# A helical minibinder against an HNH nuclease domain-containing protein

The site on this bacterial HNH nuclease domain-containing protein posed a problem of mixed chemistry. Its helices, drawn from both ends of the chain, exposed aliphatic and aromatic side chains among charged and polar ones. A binder had to cover the greasy surface without leaving the polar groups stranded. All structures here were computed, and every verdict on binding came from a prediction about the interface, with nothing measured.

Target sequence: MAVYNTSSDSANTAIRAFLTKVGEYYWGKSFNTGSGNSKKIFEQIKNEVFGSKCAYCGIQSNKLQIEHLIMFNRAQYGLHHPGNVVPACQSCNKRRRDNSSNYLNWEEHLEQICRENDDLNSFFERKKRIQTHMQKGKFRYPELNEAEQHAIRVIANSLYENIKTENDKALKMYQELDSAFVKKITR

Starting design, 66 residues: SEEQKELLAKLIRKSMRKARKQNRKIAKEYIKAGLPKKLVKDWTEEALDAAERYPLDDGYLAAVLA

Backbone model:
């Protein structure tokens, strides 16, 4: 593990842990897709809601990955919640970007994938399936009010900035105390 | 070396205490505004714990110091 952005990686770890715990709060129980009973929830979504097909391109596969519809990061604050996850193949799990290198939202991403595959006729059906999964049924994503959304953004941003700032200071102090290792710690 | 790992770990723990203090202030404001305590306080602490453990992992420290 070559980690020259240690402070950013630590801060992003905090963001993901926070968004996971908020998602579990609204879900009402644990949602760890990597293990245990929570892994079965993603299998249900994959098999029962999406027919073991990629939510974006429709390819049938047994190697579908977890894709967060509202991105699970410090830019979009998507929660780790069953209503925010769909199965996607490896190619479609790479969120497409606009001309300014900003990530597309999931609907724009879906449309672009359908264009890439010359399959725009499928766009409406796949959009409806994803929307229904997010908005209705037992996996429904929570409808957050303005205060909840604001609090999540402020807390997540505060976690990121405070952790990154303080760990940058620790790394800089370490580097000053041990100049022999500067090239191994920094980029 | 073990001395280098210990020094870096000590500095990280010290800096994380300051980050915790700063984030606790923000959490208090949102709890006063009526948000659930677990959402704004307890899970903020879990996130800070995760961020602190990440750079203190022995494999990570060895990679940084190598």
């Amino acid at each position: 593990m070559a980690v020259y952005n240690t402070s950013s990686d630590s801060a992003n770890t905090a963001i993901r842990a926070f968004l996971t715990k908020v998602g579990e709060y609204y879900w009402g129980k644990s949602f760890n897709t990597g293990s245990g009973n929570s892994k079965k929830i993603f299998e249900q979504i994959k098999n029962e809601v999406f027919g073991s097909k990629c939510a974006y391109c429709g390819i049938q596969s047994n190697k579908l990955q977890i894709e967060h519809l509202i991105m699970f990061n410090r830019a979009q604050y998507g929660l780790h919640h069953p209503g925010n996850v769909v199965p996607a193949c490896q190619s479609c799990n790479k969120r497409r970007r606009d001309n300014s290198s900003n990530y597309l939202n999931w609907e724009e991403h879906l449309e672009q994938i359908c264009r890439e595959n010359d399959d725009l006729n499928s766009f409406f059906e796949r959009k409806k399936r994803i929307q229904t999964h997010m908005q209705k049924g037992k996996f429904r994503y929570p409808e957050l009010n303005e205060a909840e959304q604001h609090a999540i953004r402020v807390i997540a941003n505060s976690l990121y900035e405070n952790i990154k700032t303080e760990n940058d200071k620790a790394l800089k102090m370490y580097q000053e105390l041990d100049s022999a290792f500067v090239k191994k710690i920094t980029r | 070396s073990e001395e280098q790992k210990e020094l870096l770990a000590k500095l990280i723990r010290k800096s994380m205490r300051k980050a915790r203090k700063q984030n606790r202030k923000i959490a208090k404001e949102y709890i006063k505004a009526g948000l659930p305590k677990k959402l704004v306080k307890d899970w903020t602490e879990e996130a800070l714990d995760a961020a602190e453990r990440y750079p203190l992992d022995d494999g990570y420290l060895a990679a940084v110091l190598a």

The binder had three helices. Helix 1 ran along the target's C-terminal region, from Asp178 back to Ala151. Helix 2 lay between that region and the target's N-terminal stretch around Phe18 and Tyr25, while helix 3 reached the target's Thr6 and Tyr174. Each step mutated the binder and was judged against the parent, the best design up to that point.

Step 1. Ser15Ala and Lys18Arg, both in helix 1, together outperformed the starting design in silico. Ala15 gave up the serine's hydrogen bond to the target's Asn167 but still rested against the target's Glu166. Lys18 had only packed against that glutamate, whereas Arg18 also formed a salt bridge with it. A guanidinium group suits a carboxylate, and alanine favors a helix more than serine does, so either mutation could have helped. Both were carried forward in the new parent.

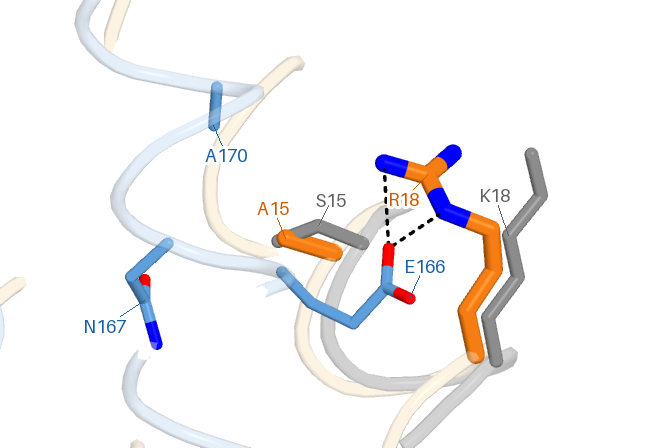
Ser15Ala and Lys18Arg are shown near the target's Glu166, Asn167 and Ala170, with old side chains in gray, new ones in orange and target residues in blue. The close-ups each come from a single predicted structure, whose polar contacts are dashed; the text counts only contacts that most of the models share.

Step 2. With Gln4Ile in helix 1 and Ala47Gln and Tyr54Phe in helix 2, computed binding went down sharply, and the parent was kept. In the parent, Gln4 hydrogen-bonded to the target's Asp178, Ala47 sat against the target's Ala14 and Phe18, and Tyr54 lay on the target's Asp9 and Ser10. The variant could not be placed reliably, so its contacts were unknown. My suspicion fell on Gln47, a long polar side chain where a methyl group had met a nonpolar surface.

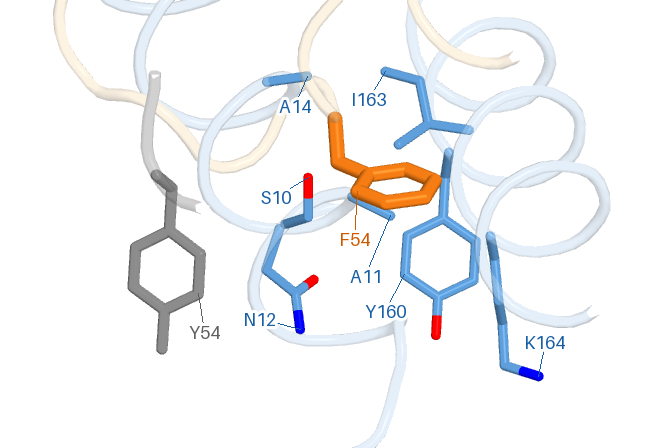
Tyr54Phe is overlaid on the parent's pose, near the target's Ser10, Ala14 and Ile163.

Step 3. Ala50Leu in helix 2 and Val64Ile in helix 3 were computed to be strongly unfavorable as a pair, and were dropped. Ala50 had only grazed the target's Thr13 and Ala17, and Val64 the target's Val3. Larger side chains can fill such gaps, but no trustworthy complex emerged. Those faint contacts did not explain so large a loss.

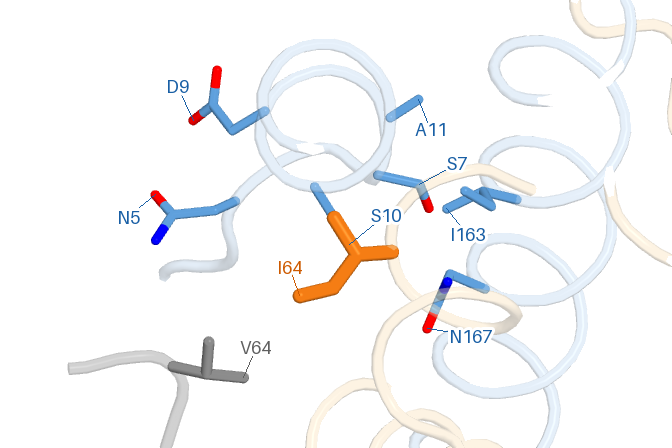
Val64Ile is superposed on the parent's pose, with the target's Asn5, Ser7, Asp9 and Ser10 among the residues drawn.

Step 4. The variant carrying Gln22Ser and Ile26Tyr, a turn apart in helix 1, was predicted to bind far more weakly and was set aside. Gln22 had packed against the target's Asn162 and hydrogen-bonded to its Glu166, while Ile26 brushed the target's Ser158 and Asn162. Serine was probably too short to reach the glutamate, and tyrosine may have crowded the neighboring helix. With the variant's position uncertain, neither idea could be checked.

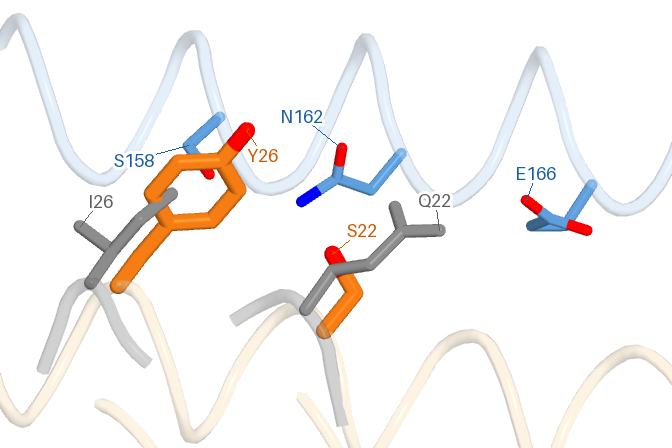
Ile26Tyr and Gln22Ser are laid onto the parent's pose beside the target's Ser158, Asn162 and Glu166.

Step 5. Gln4Val in helix 1, with Trp43Val and Ala51His in helix 2, underperformed heavily in silico, leaving the parent in place. The mutations removed the amide that bonded to the target's Asp178 and the indole that covered the target's Phe18, Lys21, Val22 and Tyr25. Ala51 had sat against the target's Ala14 and Ile163, close enough for a backbone hydrogen bond to the target's Ser10. No dependable binding mode was found, but an imidazole seemed hard to accommodate at such close quarters.

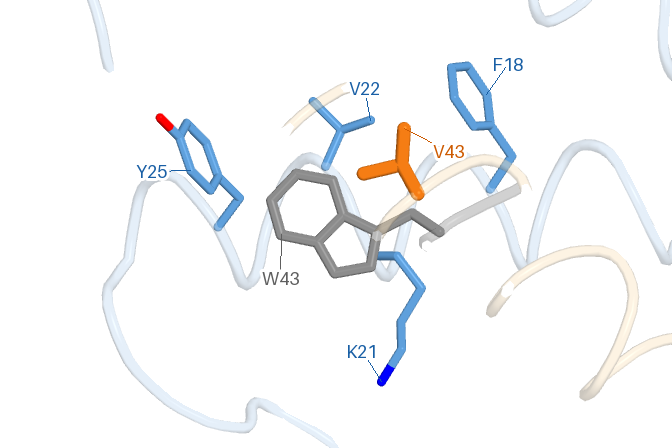
Trp43Val is shown against the target's Phe18, Lys21, Val22 and Tyr25.

Step 6. After Ala19Ser in helix 1 and Tyr60Trp in helix 3, predicted binding was much weaker, and neither was retained. Ala19 had nestled among the target's Asn162, Ile163 and Glu166, whereas Tyr60 made only glancing contact with the target's Thr6. The variant had no convincing placement. Burying a hydroxyl beside the isoleucine might have been costly, though the larger ring at position 60 could also have been responsible.

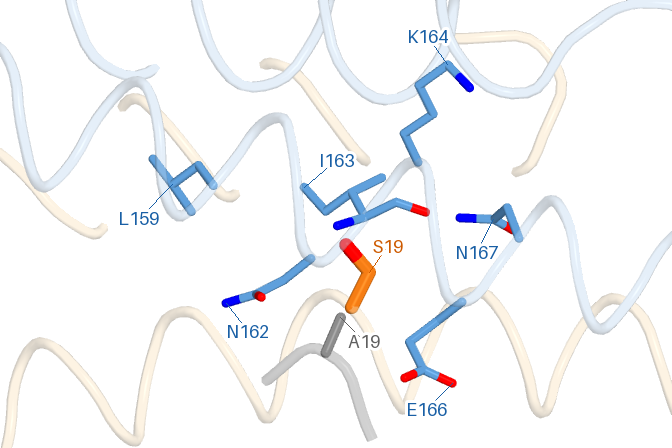
Ala19Ser is overlaid on the parent's pose, near the target's Asn162, Ile163 and Glu166.

Step 7. Asn23Gln in helix 1 came with Trp43Glu in helix 2, and computed binding went down steeply, so the parent stood. Asn23 had hydrogen-bonded to the target's Ser158 and the backbone of its Leu159, a geometry that an extra methylene could disturb. Glu43 might in principle have paired with the target's Lys21, but it also brought a charge to the largely nonpolar patch of the target's Phe18, Val22 and Tyr25. The prediction was too uncertain to show what either residue did.

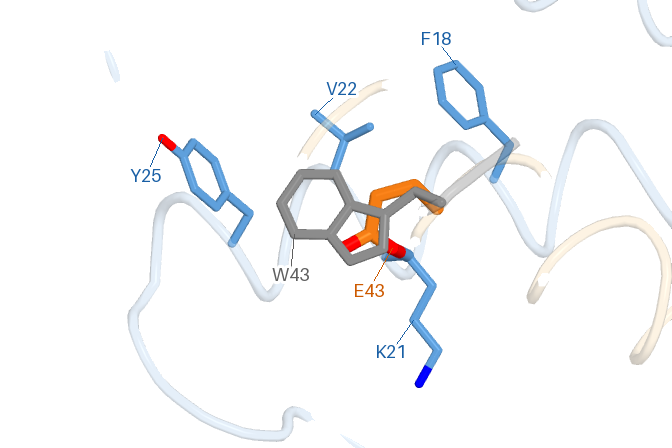
Trp43Glu is shown with the target's Phe18, Lys21, Val22 and Tyr25.

Step 8. The helix 2 mutations Thr44Val, Leu48Tyr and Ala51Val were computed to be unfavorable and were discarded. In the parent, Thr44 touched the target's Phe18, Leu48 lay on the target's Leu159 and Ile163, and Ala51 met the target's Ser10, Ala14 and Ile163. The new contacts could not be established. Valine is about the size of threonine, so I inferred that added bulk at positions 48 and 51 was the likelier trouble, consistent with the histidine in step 5.

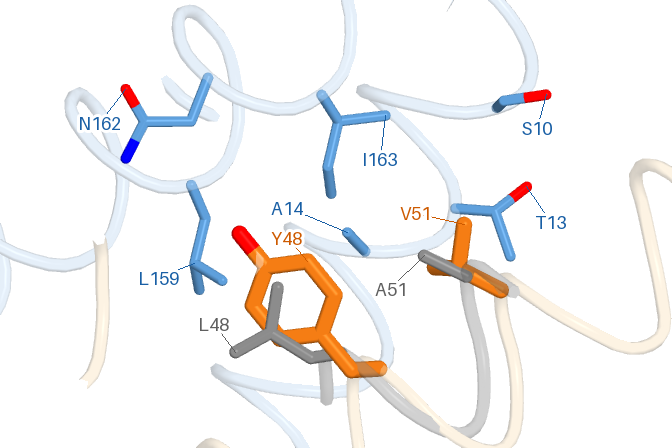
Ala51Val and Leu48Tyr are shown near the target's Ser10, Ala14, Leu159 and Ile163.

Step 9. Leu35Met, in the loop after helix 1, and Leu39Arg, in helix 2, gave far weaker predicted binding and were not kept. Leu35 had just reached the target's Ala151, and Leu39 packed against the target's Val22. Methionine is a mild replacement for leucine, whereas arginine offers a charge that a valine cannot satisfy. That made Arg39 the more plausible cause, although the variant yielded no reliable complex.

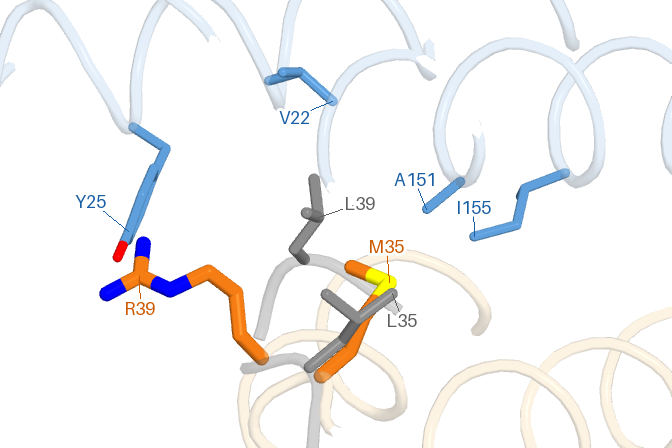
Leu39Arg and Leu35Met are superposed on the parent's pose with the target's Val22, Tyr25, Ala151 and Ile155.

Step 10. Combining Gln22Glu in helix 1 with Ala47Gly in helix 2 produced a design that underperformed by a wide margin in silico. Glu22 put a like charge where glutamine had hydrogen-bonded to the target's Glu166. Gly47 removed the methyl group that met the target's Ala14 and Phe18, and probably loosened the helix. Either could explain the loss, and the model was too doubtful to distinguish them. The parent was unchanged.

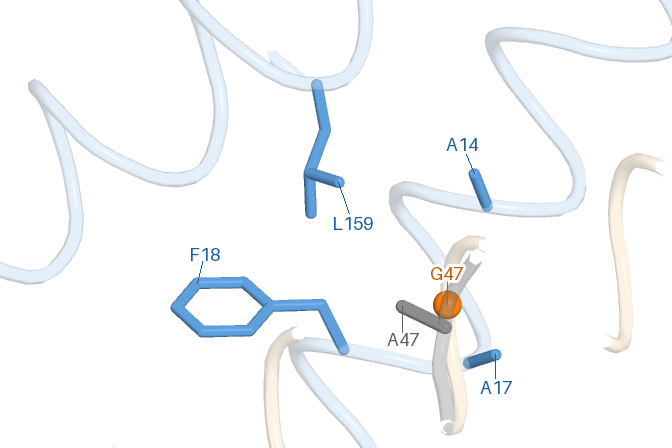
Ala47Gly is shown opposite the target's Ala14, Ala17, Phe18 and Leu159.

Step 11. For Ala19Thr in helix 1 plus Val40Glu in helix 2, computed binding went down a long way, and both were abandoned. Val40 had made a hydrophobic contact with the target's Ile155, a poor partner for a carboxylate. Thr19, like the serine in step 6, brought a hydroxyl and extra volume to the spot beside the target's Asn162 and Ile163. Without a credible placement, the blame could not be divided.

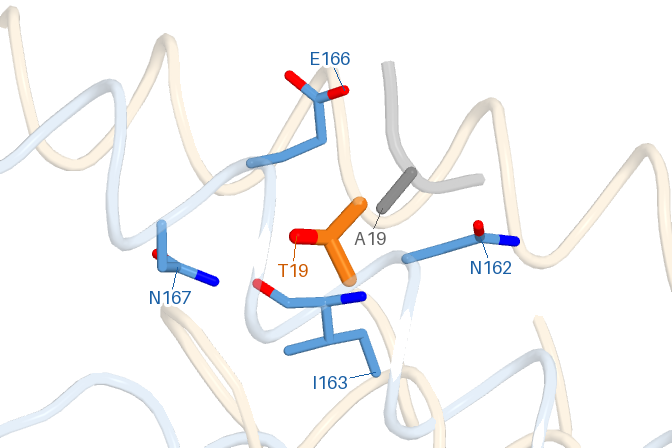
Ala19Thr is laid onto the parent's pose beside the target's Asn162, Ile163, Glu166 and Asn167.

Step 12. With Gln4Met in helix 1 and Trp43Phe in helix 2, the design was predicted to bind much more tightly, and it became the parent. Met4 traded the hydrogen bond to the target's Asp178 for packing against the target's Tyr174, Asp178 and Phe181. Phe43 covered the same Phe18, Lys21, Val22 and Tyr25 of the target as tryptophan had. Elsewhere, the binder's Lys38 gained contact with that Tyr25, and its Arg18 lost the salt bridge to the target's Glu166. A flexible nonpolar chain beside aromatic rings was an appealing explanation, but a better fit of the smaller ring at position 43 could have mattered as much.

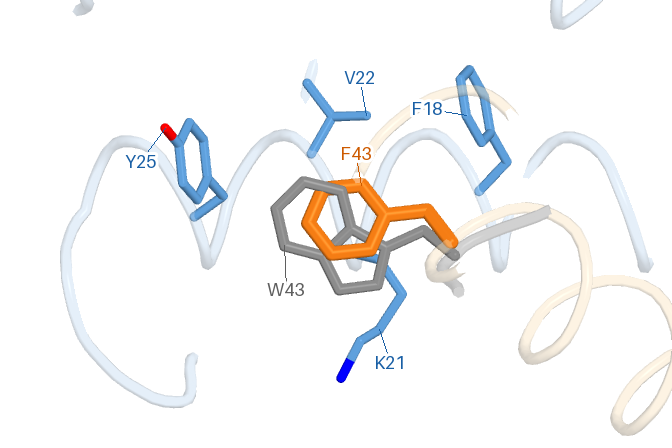
Trp43Phe is shown against the target's Phe18, Lys21, Val22 and Tyr25.

Step 13. Leu11Pro and Ala15Gln, both in helix 1, were computed to be highly unfavorable, so the step 12 parent remained. Leu11 had packed against the target's Met173 and Tyr174, and Ala15 against the target's Glu166 and Asn167. Proline lacks the backbone amide hydrogen that a helix needs, so it probably distorted helix 1 as well as shrinking a hydrophobic contact. Glutamine may have been too long for position 15, but no firm model of the complex was available to tell.

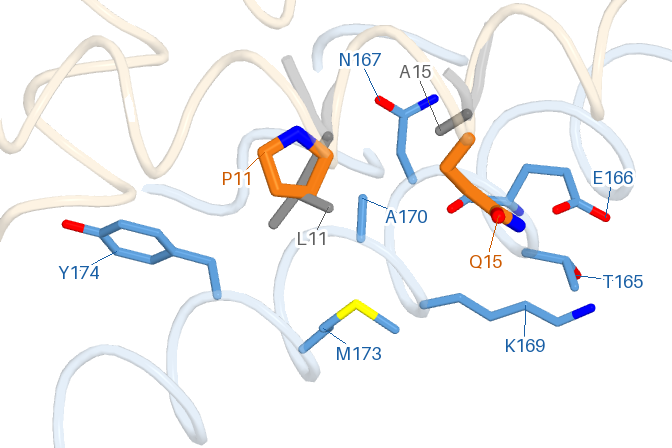
Ala15Gln and Leu11Pro are overlaid on the parent's pose, near the target's Glu166, Asn167, Met173 and Tyr174.

Step 14. Asn23Met and Tyr30Phe in helix 1, together with Phe43Ala in helix 2, made predicted binding stronger, and all three entered the new parent. Asn23 had by then only skimmed the target's Leu159 and Asn162, whereas Met23 packed against both and reached the target's Ile155 and Ser158. Tyr30 had rested on the target's Val154, and Phe30 added the target's His150, Ala151 and Ile155. Both mutations made the binder less polar over a mostly aliphatic surface, which plausibly helped. Ala43 kept the target's Phe18 and Lys21 but let go of its Val22 and Tyr25. Meanwhile the binder's Leu39 picked up the target's Tyr25 and Tyr26, and its Leu35 the target's Glu148. A ring at position 43 was thus dispensable in this setting, so its removal alone was an unlikely explanation for steps 5 and 7.

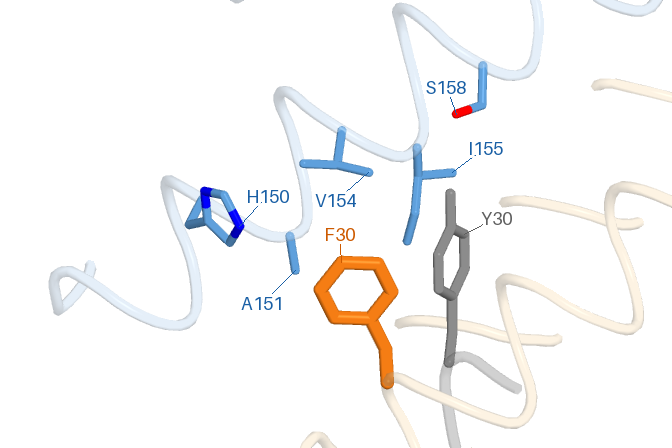
Tyr30Phe is shown with the target's His150, Ala151, Val154, Ile155 and Ser158.

Step 15. Met4Ile and Gln22Phe in helix 1, with Tyr54Phe in helix 2, left computed binding essentially unchanged, and the parent was retained. Ile4 kept the target's Tyr174 but lost its Asp178. Phe22 packed on the target's Asn162, which glutamine had only brushed, and Phe54 added the target's Asn5 to Asp9, Ser10 and Thr13. The binder's Pro55 gained a backbone hydrogen bond to that Asn5, and its Leu56 reached the target's Thr6 and Asn167. Against this, the binder's Met23, Ala51 and Tyr60 lost the target's Asn162, Ala14 and Thr6, respectively. Gains and losses apparently balanced. Since Ile4 and Phe54 were tolerated here, Gln47 looked the likeliest culprit in step 2, albeit in a different parent.

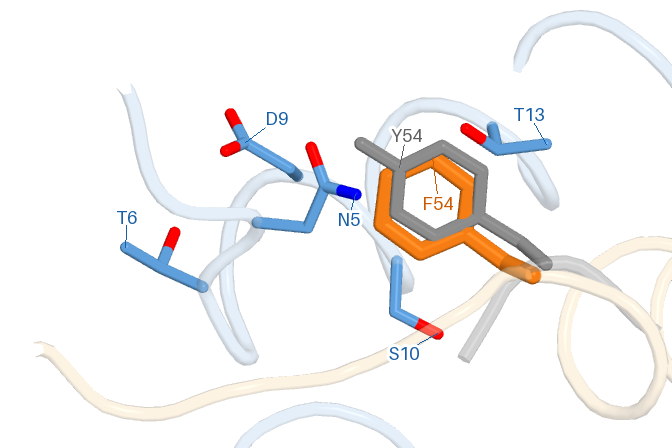
Tyr54Phe is shown near the target's Asn5, Thr6, Asp9, Ser10 and Thr13.

The best design overall came from step 14 and carried Gln4Met, Ser15Ala, Lys18Arg, Asn23Met, Tyr30Phe and Trp43Ala relative to the start. It was predicted to bind far more tightly than the starting design. Its interface was modelled with confidence, and the salt bridge from Arg18 to the target's Glu166 was present again.

Final design: SEEMKELLAKLIRKAMRRARKQMRKIAKEFIKAGLPKKLVKDATEEALDAAERYPLDDGYLAAVLA

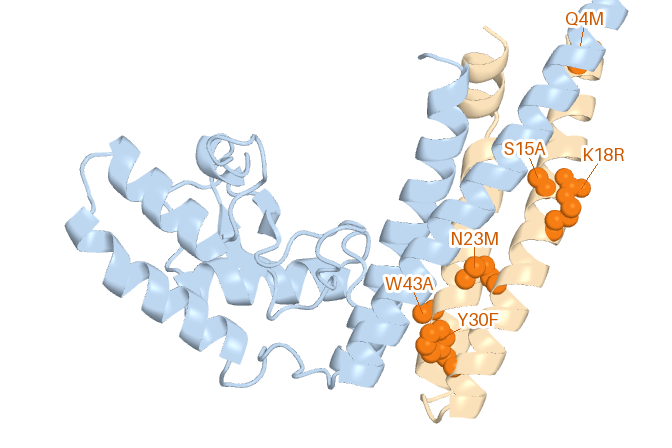
The whole final complex is shown with the target in pale blue, the binder in pale orange and the side chains that differ from the start as orange spheres.

Taken together, the predictions favored a long nonpolar face on the binder, with side chains sized to the local space. Because mutations always came in groups, preferences at single positions remained inferences. In helix 1, the favored arrangement put Met4, Leu7, Leu8 and Leu11 around the target's Tyr174, and Met23 and Phe30 along the target's surface from His150 to Asn162. Arg18 supplied a countercharge for the target's Glu166. In helix 2, hydrophobic Leu39, Val40 and Leu48 covered the target's Val22, Tyr25, Ile155, Leu159 and Ile163, and an aromatic residue at position 54 lay over the target's Asp9, Ser10 and Thr13.

Where the helices came closest, at binder positions 15, 19, 47 and 51, the predictions favored alanine. Position 43 accepted an aromatic ring or alanine, depending on its neighbors. The predictions argued against extra bulk at the close contacts, glycine or proline within the interface helices, an acid facing the target's Glu166, and charges at binder positions 39, 40 and 43, where the target offered mostly hydrocarbon.